# Nanobody design against a phosphonate ABC transporter ATP-binding protein

Target, the phosphonate ABC transporter ATP-binding protein from Bacteroidota: MTKKTVIDIEKVDIFQGNSLVLKEVDYKLQTGAFNYLIGETGSGKSSFLRSLYADVPILKGKAIVTDYDLINIKDKDIPFLRRSIGIVFQDFQLLFDRNLEENLLFVMKATGWKDKYKMADKVAELLHKTGLKNKGYKMPYQLSGGEQQRLGIARALVNDPLLILADEPTGNLDP

Starting nanobody (numbered sequentially along the chain): EVQLVESGGGLVQAGGSLRLSCVASGITFGDGLMAWYRQPPGNERDWVATILGGMIDYADSVKGRFTVSRDNAKNTLYLQMNSLEPEDTATYYCWDYQANIWGQGTLVTVSS

Predicted complex (target, then binder):
């Protein structure tokens, strides 16, 4: 696989509301790379991550993420950007009103999957890959903390993303 | 300290529209998991829609008629309800996963 730049940020200012939290950020990441984000302020890291999937707008500089230009991105294109990115949420944020299979189906439906057979095959694949084989019928509260984390990871992998973003995914659990 | 307050309910004719708001105090919504539910008179609370990140899923009964959005600057979750039908009559609640709290609800009545 040829290395490809998936994040290319140059002189970007990151805001939280109207407050500037990071100034003139430069950052580049290629496929297959693993990087730690370490911030001097501590408060700007989540805002930076949210900017990468267009939850916080980027208004100036250069910001290319998974081939999308975040400076010029239109609302209609944001769902496609987000399909290329998998997110592991702090505290997992599982849908406790439905079983494991339905937690994965949520992402598929929300990101435009239509083919029920392909969806079912993907669910089985993801549960197997994350050590949750044959547990699709279970509710999240029936899982251990580690199993809940793995479901969160499985959910992040649904669209075979080019980029995985994590906001403190191990803060409550052992590795 | 943490509260969710729904508003925007009221009486509307069938075919009409309403926009519900859910405003938080004591927390910031961010991109976390939130949902809308409704409780028809004399019935159990039914799921309406769920939002996580930028991903939204709707109950079949409201798809194409209801739209969820979130305005982080105003710390507000919205439910835009179009083409309302009498069976949409219910008290509507928002729910936040992180705080595990419900609002007090806002009544929507759709007359035929």
């Amino acid at each position: 696989m040829t290395k490809k730049t998936v994040i290319d940020i140059e002189k970007v200012d990151i805001f939280q509301g109207n407050s500037l939290v990071l100034k003139e950020v430069d950052y580049k990441l290629q496929t297959g790379a693993f990087n730690y984000l370490i911030g001097e302020t501590g408060s700007g890291k989540s805002s930076f991550l949210r900017s990468l999937y267009a939850d916080v707008p980027i208004l100036k500089g250069k910001a290319i993420v998974t081939d999308y230009d975040l400076i010029n991105i239109k609302d209609k294109d944001i769902p496609f950007l987000r399909r290329s990115i998998g997110i592991v949420f702090q505290d997992f944020q599982l849908l406790f009103d439905r079983n494991l299979e339905e937690n994965l189906l949520f992402v598929m439906k929300a990101t435009g999957w239509k083919d029920k057979y392909k969806m079912a095959d993907k669910v089985a694949e993801l549960l197997h890959k994350t050590g949750l084989k044959n547990k699709g019928y279970k509710m999240p509260y029936q899982l251990s903390g580690g199993e809940q984390q793995r479901l969160g990871i499985a959910r992040a992998l649904v669209n075979d993303p080019l980029l995985i973003l994590a906001d403190e995914p191990t803060g409550n659990l052992d590795p | 300290e943490v509260q969710l307050v729904e508003s925007g309910g009221g009486l509307v004719q069938a075919g009409g529209s309403l926009r519900l708001s859910c405003v938080a105090s004591g927390i910031t919504f961010g991109d976390g998991l939130m949902a809308w539910y409704r409780q028809p008179p004399g019935n159990e609370r039914d799921w309406v829609a769920t939002i996580l990140g930028g991903m939204i899923d709707y109950a079949d009964s409201v798809k194409g008629r209801f739209t969820v959005s979130r305005d982080n600057a105003k710390n507000t979750l919205y439910l835009q309800m179009n083409s309302l039908e009498p069976e949409d009559t219910a008290t509507y609640y928002c729910w936040d996963y992180q705080a595990n709290i419900w609002g007090q609800g806002t009544l929507v009545t759709v007359s035929s």

All structures and binding effects here are computed estimates that only experiments could confirm.

## 1. F29I

The F29I candidate is predicted to bind on par with the starting design. Binder F29, in CDR1, makes no consistent contact with the target, and neither does isoleucine. Swapping hydrophobic side chains at a position outside the interface appears to matter little. The starting design remains the current lead.

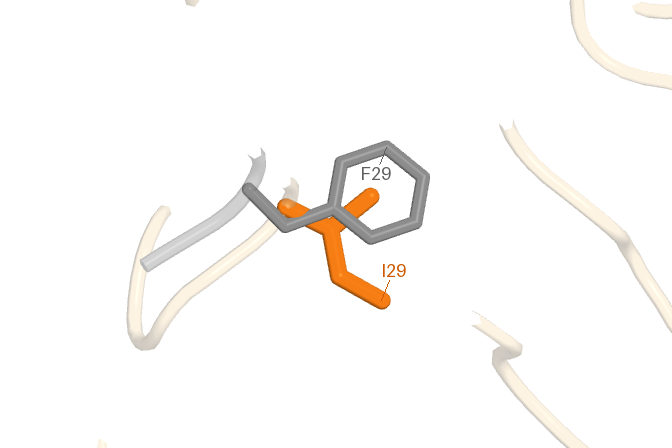
F29I, with no target residue near enough to draw; in all close-ups the old side chain is gray, the new one orange and target residues blue. The close-ups each come from a single predicted structure, whose polar contacts are dashed; the discussion ignores those that don't recur across predictions.

## 2. Y97A

With Y97A, the predicted interaction is severely undermined. Binder Y97, in CDR3, hydrogen bonds to the backbone of target D91 and rests against Q93 and F96 in the same target loop. Alanine offers neither the ring nor the hydroxyl, and the candidate cannot be placed on the target reliably. The tyrosine probably anchors CDR3, and it stays.

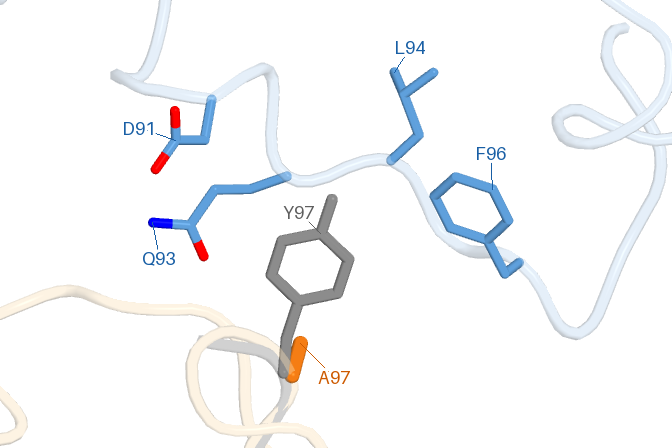
Y97A overlaid on the current lead's pose, with target D91, Q93, L94 and F96.

## 3. L52V

L52V gives a much looser predicted binder than the current lead. Binder L52, in CDR2, lies against the rings of target F89, on a strand, and F106, on a helix. Valine is also hydrophobic, but it is shorter and branches next to the backbone, so it may be unable to reach both. No dependable binding mode emerges to check this against, and leucine is kept.

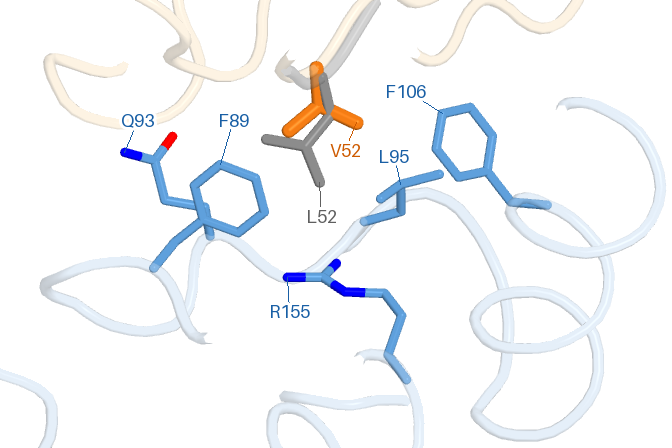
L52V overlaid on the current lead's pose, with target F89, Q93, L95, F106 and R155.

## 4. T50I

For T50I, computed binding is far weaker than that of the current lead. Binder T50, in CDR2, sits against target L95 and F106, neighbors that might seem to suit isoleucine. However, the mutation both adds bulk and removes a hydroxyl near target D97 and R98. Either change could be costly, and the modelled complex is too uncertain to tell which. The mutation is dropped.

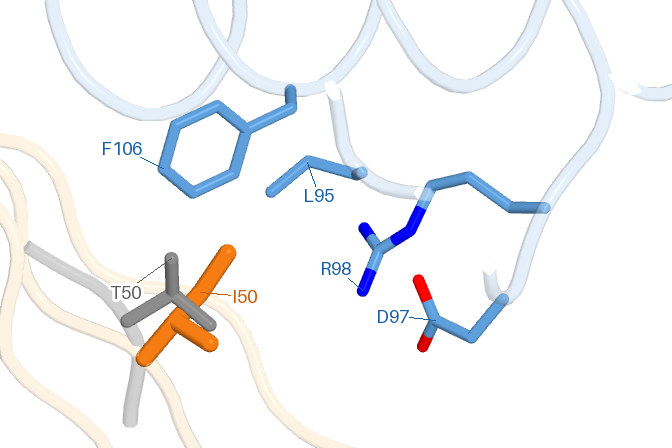
T50I, with target L95, D97, R98 and F106.

## 5. G32T

G32T sharply undermines the modelled interaction. Binder G32, in CDR1, only grazes target Q93, so lost contacts hardly explain the result, and the threonine candidate has no trustworthy placement. Glycine allows backbone angles and close approaches that a branched residue resists, and the loop may need that freedom. G32 is retained.

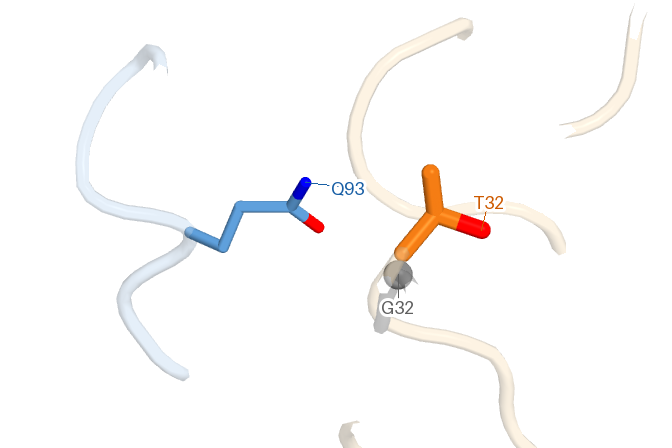
G32T overlaid on the current lead's pose, with target Q93.

## 6. G54K

The G54K candidate is expected to bind far more loosely than the current lead. Binder G54, in CDR2, just brushes R82 on a target helix. Lysine brings a long, positive side chain toward that arginine, and the complex no longer settles into a credible arrangement. Repulsion, crowding or a distorted CDR2 turn could each be responsible. The current lead is unchanged.

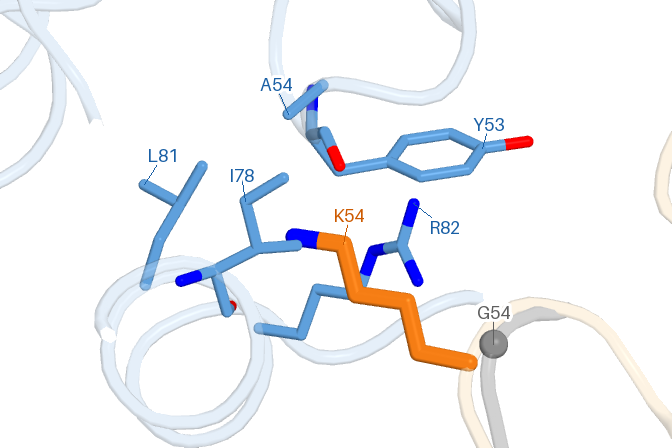
G54K overlaid on the current lead's pose, with target Y53, A54, I78, L81 and R82.

## 7. T50S

Predicted binding of T50S falls far below that of the current lead. Serine keeps the hydroxyl of binder T50 but lacks the methyl group that likely helps it fit against target L95 and F106. As with isoleucine, the binding mode is uncertain. Together, the two candidates suggest that this site needs threonine's particular combination of size, branching and polarity, so threonine stays.

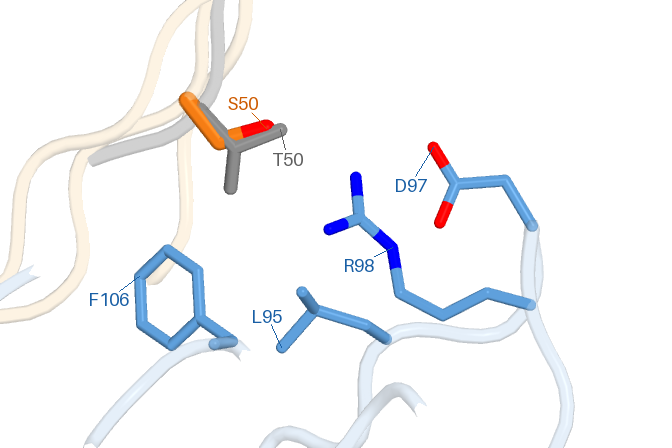
T50S overlaid on the current lead's pose, with target L95, D97, R98 and F106.

## 8. G54E

Under G54E, the computed interaction is heavily weakened. Glutamate could in principle turn the faint contact between binder G54 and target R82 into a salt bridge, yet no reliable complex forms. Since both charges fare badly here, repulsion alone is a poor explanation. More likely there is little room for a long side chain, or the turn depends on glycine, which is kept.

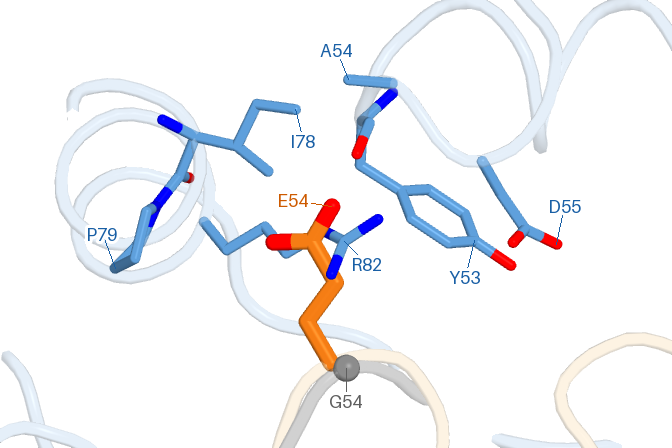
G54E overlaid on the current lead's pose, with target Y53, A54, D55, I78, P79 and R82.

## 9. D31L

D31L yields a tighter predicted binder than the current lead. Binder D31, in CDR1, hydrogen bonds to target Y53 but holds its negative charge close to target D55. Leucine gives up that bond and nestles among target R50, Y53, D55, I87 and F89. Elsewhere, binder L52 gains contact with target R155, and binder Y97 packs against target D91.

Removing the like-charge pair and covering a largely hydrophobic patch probably outweigh the lost hydrogen bond. The D31L candidate becomes the current lead.

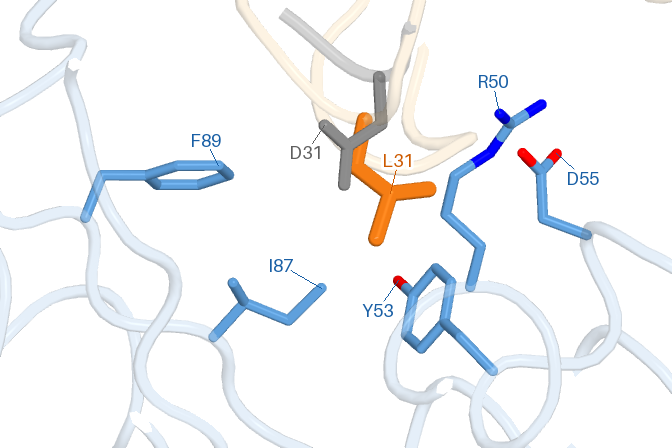
D31L, with target R50, Y53, D55, I87 and F89.

## 10. T28E

With T28E, modelled binding is stronger than that of the current lead. Binder T28, in CDR1, only skims target Q16 and R50. The longer glutamate reaches Q16, on a target strand, lying against it and forming a hydrogen bond. A carboxylate is a good partner for a glutamine amide, and this new link seems to more than offset the loss of packing between binder Y97 and target D91. The current lead now carries T28E+D31L.

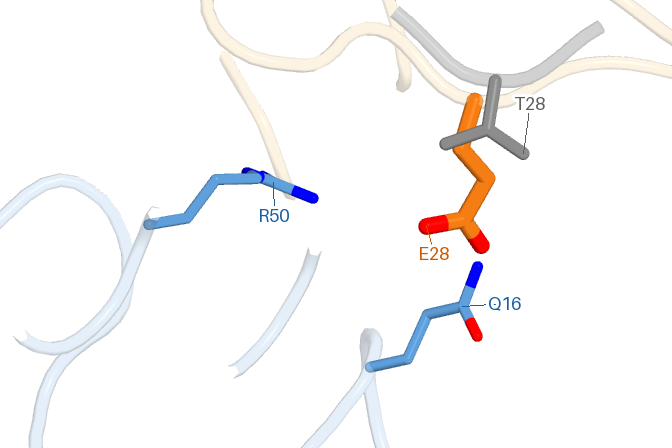
T28E, with target Q16 and R50.

## 11. G30D

G30D leaves the predicted interaction essentially undisturbed. Binder G30, in CDR1, has glancing contacts with target R50 and D55. Aspartate keeps only the one with R50 and forms no salt bridge, so an opposite charge nearby is evidently not enough. This position tolerates a side chain, but the mutation brings no clear benefit and is not carried forward.

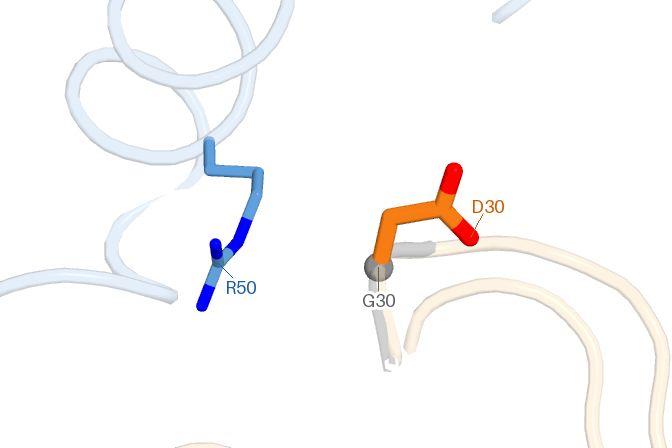
G30D, with target R50.

## 12. G53A

The G53A candidate is computed to bind more tightly than the current lead. Binder G53, in CDR2, hydrogen bonds through its backbone to Y53 on a target helix. Alanine preserves that bond and adds a methyl group that rests on the same tyrosine. It plausibly fills a small gap without displacing the loop. The current lead becomes T28E+D31L+G53A.

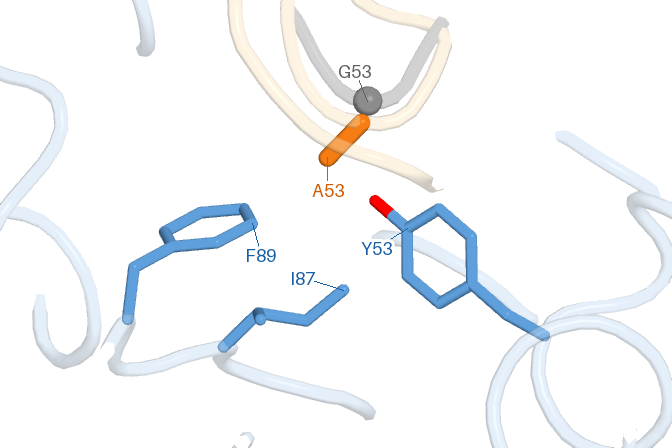
G53A, with target Y53, I87 and F89.

## 13. I56V

For I56V, expected binding is level with that of the current lead. Binder I56, in CDR2, makes only marginal contact with target F106 and A110, and valine does the same. The carbon that is removed apparently contributes little, in contrast to the shortening at the closely packed binder position 52. Isoleucine stays.

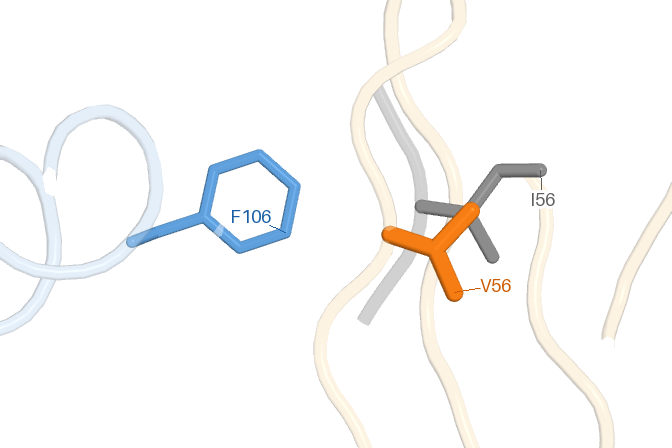
I56V, with target F106.

## 14. L33S

L33S reinforces the predicted interaction. Binder L33, in CDR1, leans on target Q93 and hydrogen bonds to it through the backbone. Serine keeps the backbone bond and replaces the packing with a side-chain hydrogen bond, a natural match for glutamine.

The surrounding contacts also shift. Binder Y37, in the framework, recovers a hydrogen bond to target D97 that the starting design had, and binder T50 gains one to target R98. Binder D57 loses its salt bridge with target R98 and now packs against target K109. Hydrogen bonds from binder N72 to the backbone of target D55, and from binder Y97 to the backbone of target D91, are lost. The gain may therefore reflect a resettled interface as much as the new bond to Q93. L33S joins the current lead.

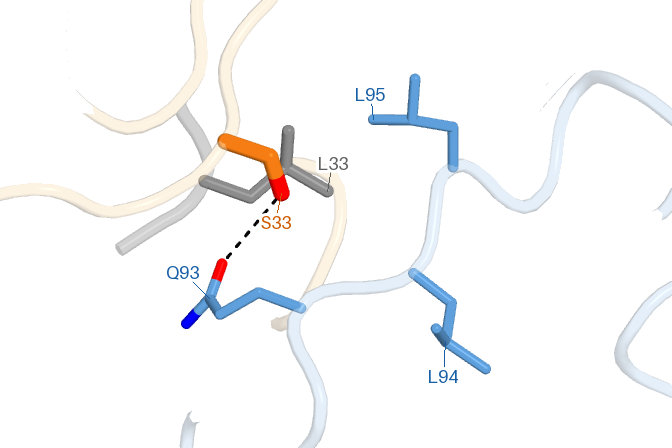
L33S, with target Q93, L94 and L95.

## 15. L31N

L31N makes a looser predicted binder than the current lead. At this stage, binder L31 packs against target R50, Y53, D55 and F89, whereas asparagine reaches only F89. The hydrogen bonds from binder E28 to target Q16 and from the binder A53 backbone to target Y53 also disappear.

Asparagine is uncharged and close to leucine in size, so the earlier gain from D31L probably involves more than removing a charge. Nonpolar packing here seems to steady neighboring contacts too, and leucine is kept.

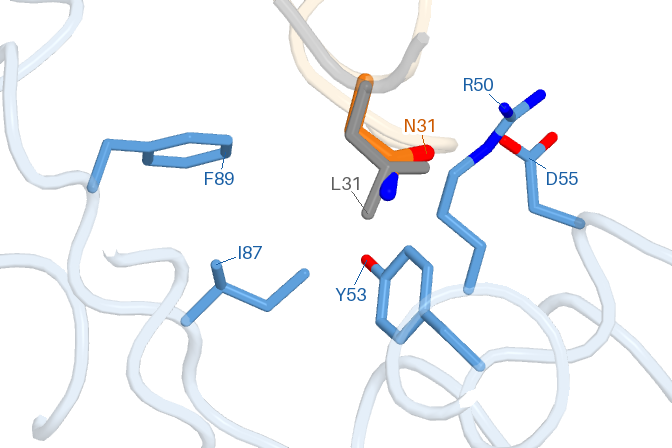
L31N, with target R50, Y53, D55, I87 and F89.

## The resulting design

The best design carries T28E+D31L+L33S+G53A. It is predicted to bind far better than the starting nanobody, and its interface is modelled with confidence.

Final sequence: EVQLVESGGGLVQAGGSLRLSCVASGIEFGLGSMAWYRQPPGNERDWVATILAGMIDYADSVKGRFTVSRDNAKNTLYLQMNSLEPEDTATYYCWDYQANIWGQGTLVTVSS

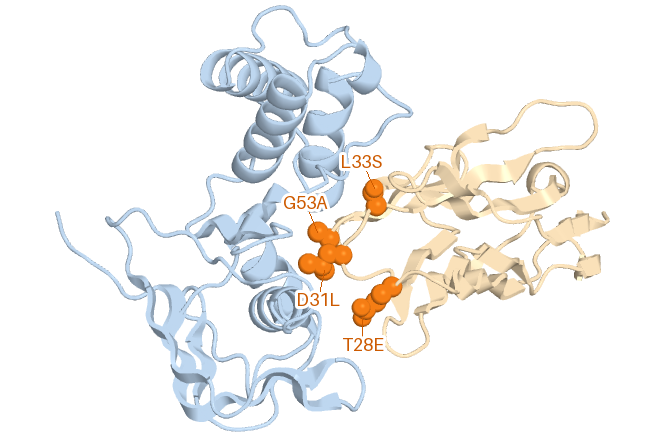
The whole final complex, with the target pale blue, the binder pale orange and the side chains that differ from the start as orange spheres.

## What the predictions favor against this target

The predictions favor a closely fitted hydrophobic center. Binder position 31 suits leucine, which covers the patch around target Y53 and F89, and binder position 53 suits alanine against that same tyrosine. Binder L52 spans target F89, F106 and R155, while threonine at binder position 50 combines packing on target L95 and F106 with a hydrogen bond to target R98. Binder M55 lies along target F106, V107, A110 and T111, although no candidate tests it.

Around this center, polar side chains that reach a partner are favored: glutamate at binder position 28 for target Q16, and serine at 33 for target Q93. Binder position 97 favors tyrosine over alanine; in the final model it packs on target L95 and D97 and hydrogen bonds to target D97 and R98. Framework residues Y37 and N72 of the binder, both untested, hydrogen bond to target D97 and D55, respectively.

On the binder, the predictions argue against aspartate or asparagine at 31, valine at 52, and isoleucine or serine at 50. They also favor keeping glycine at 32 and 54, where the larger side chains tried are very costly despite how little the glycines touch. Positions 29, 30 and 56 tolerate the mutations tried, with no clear predicted gain.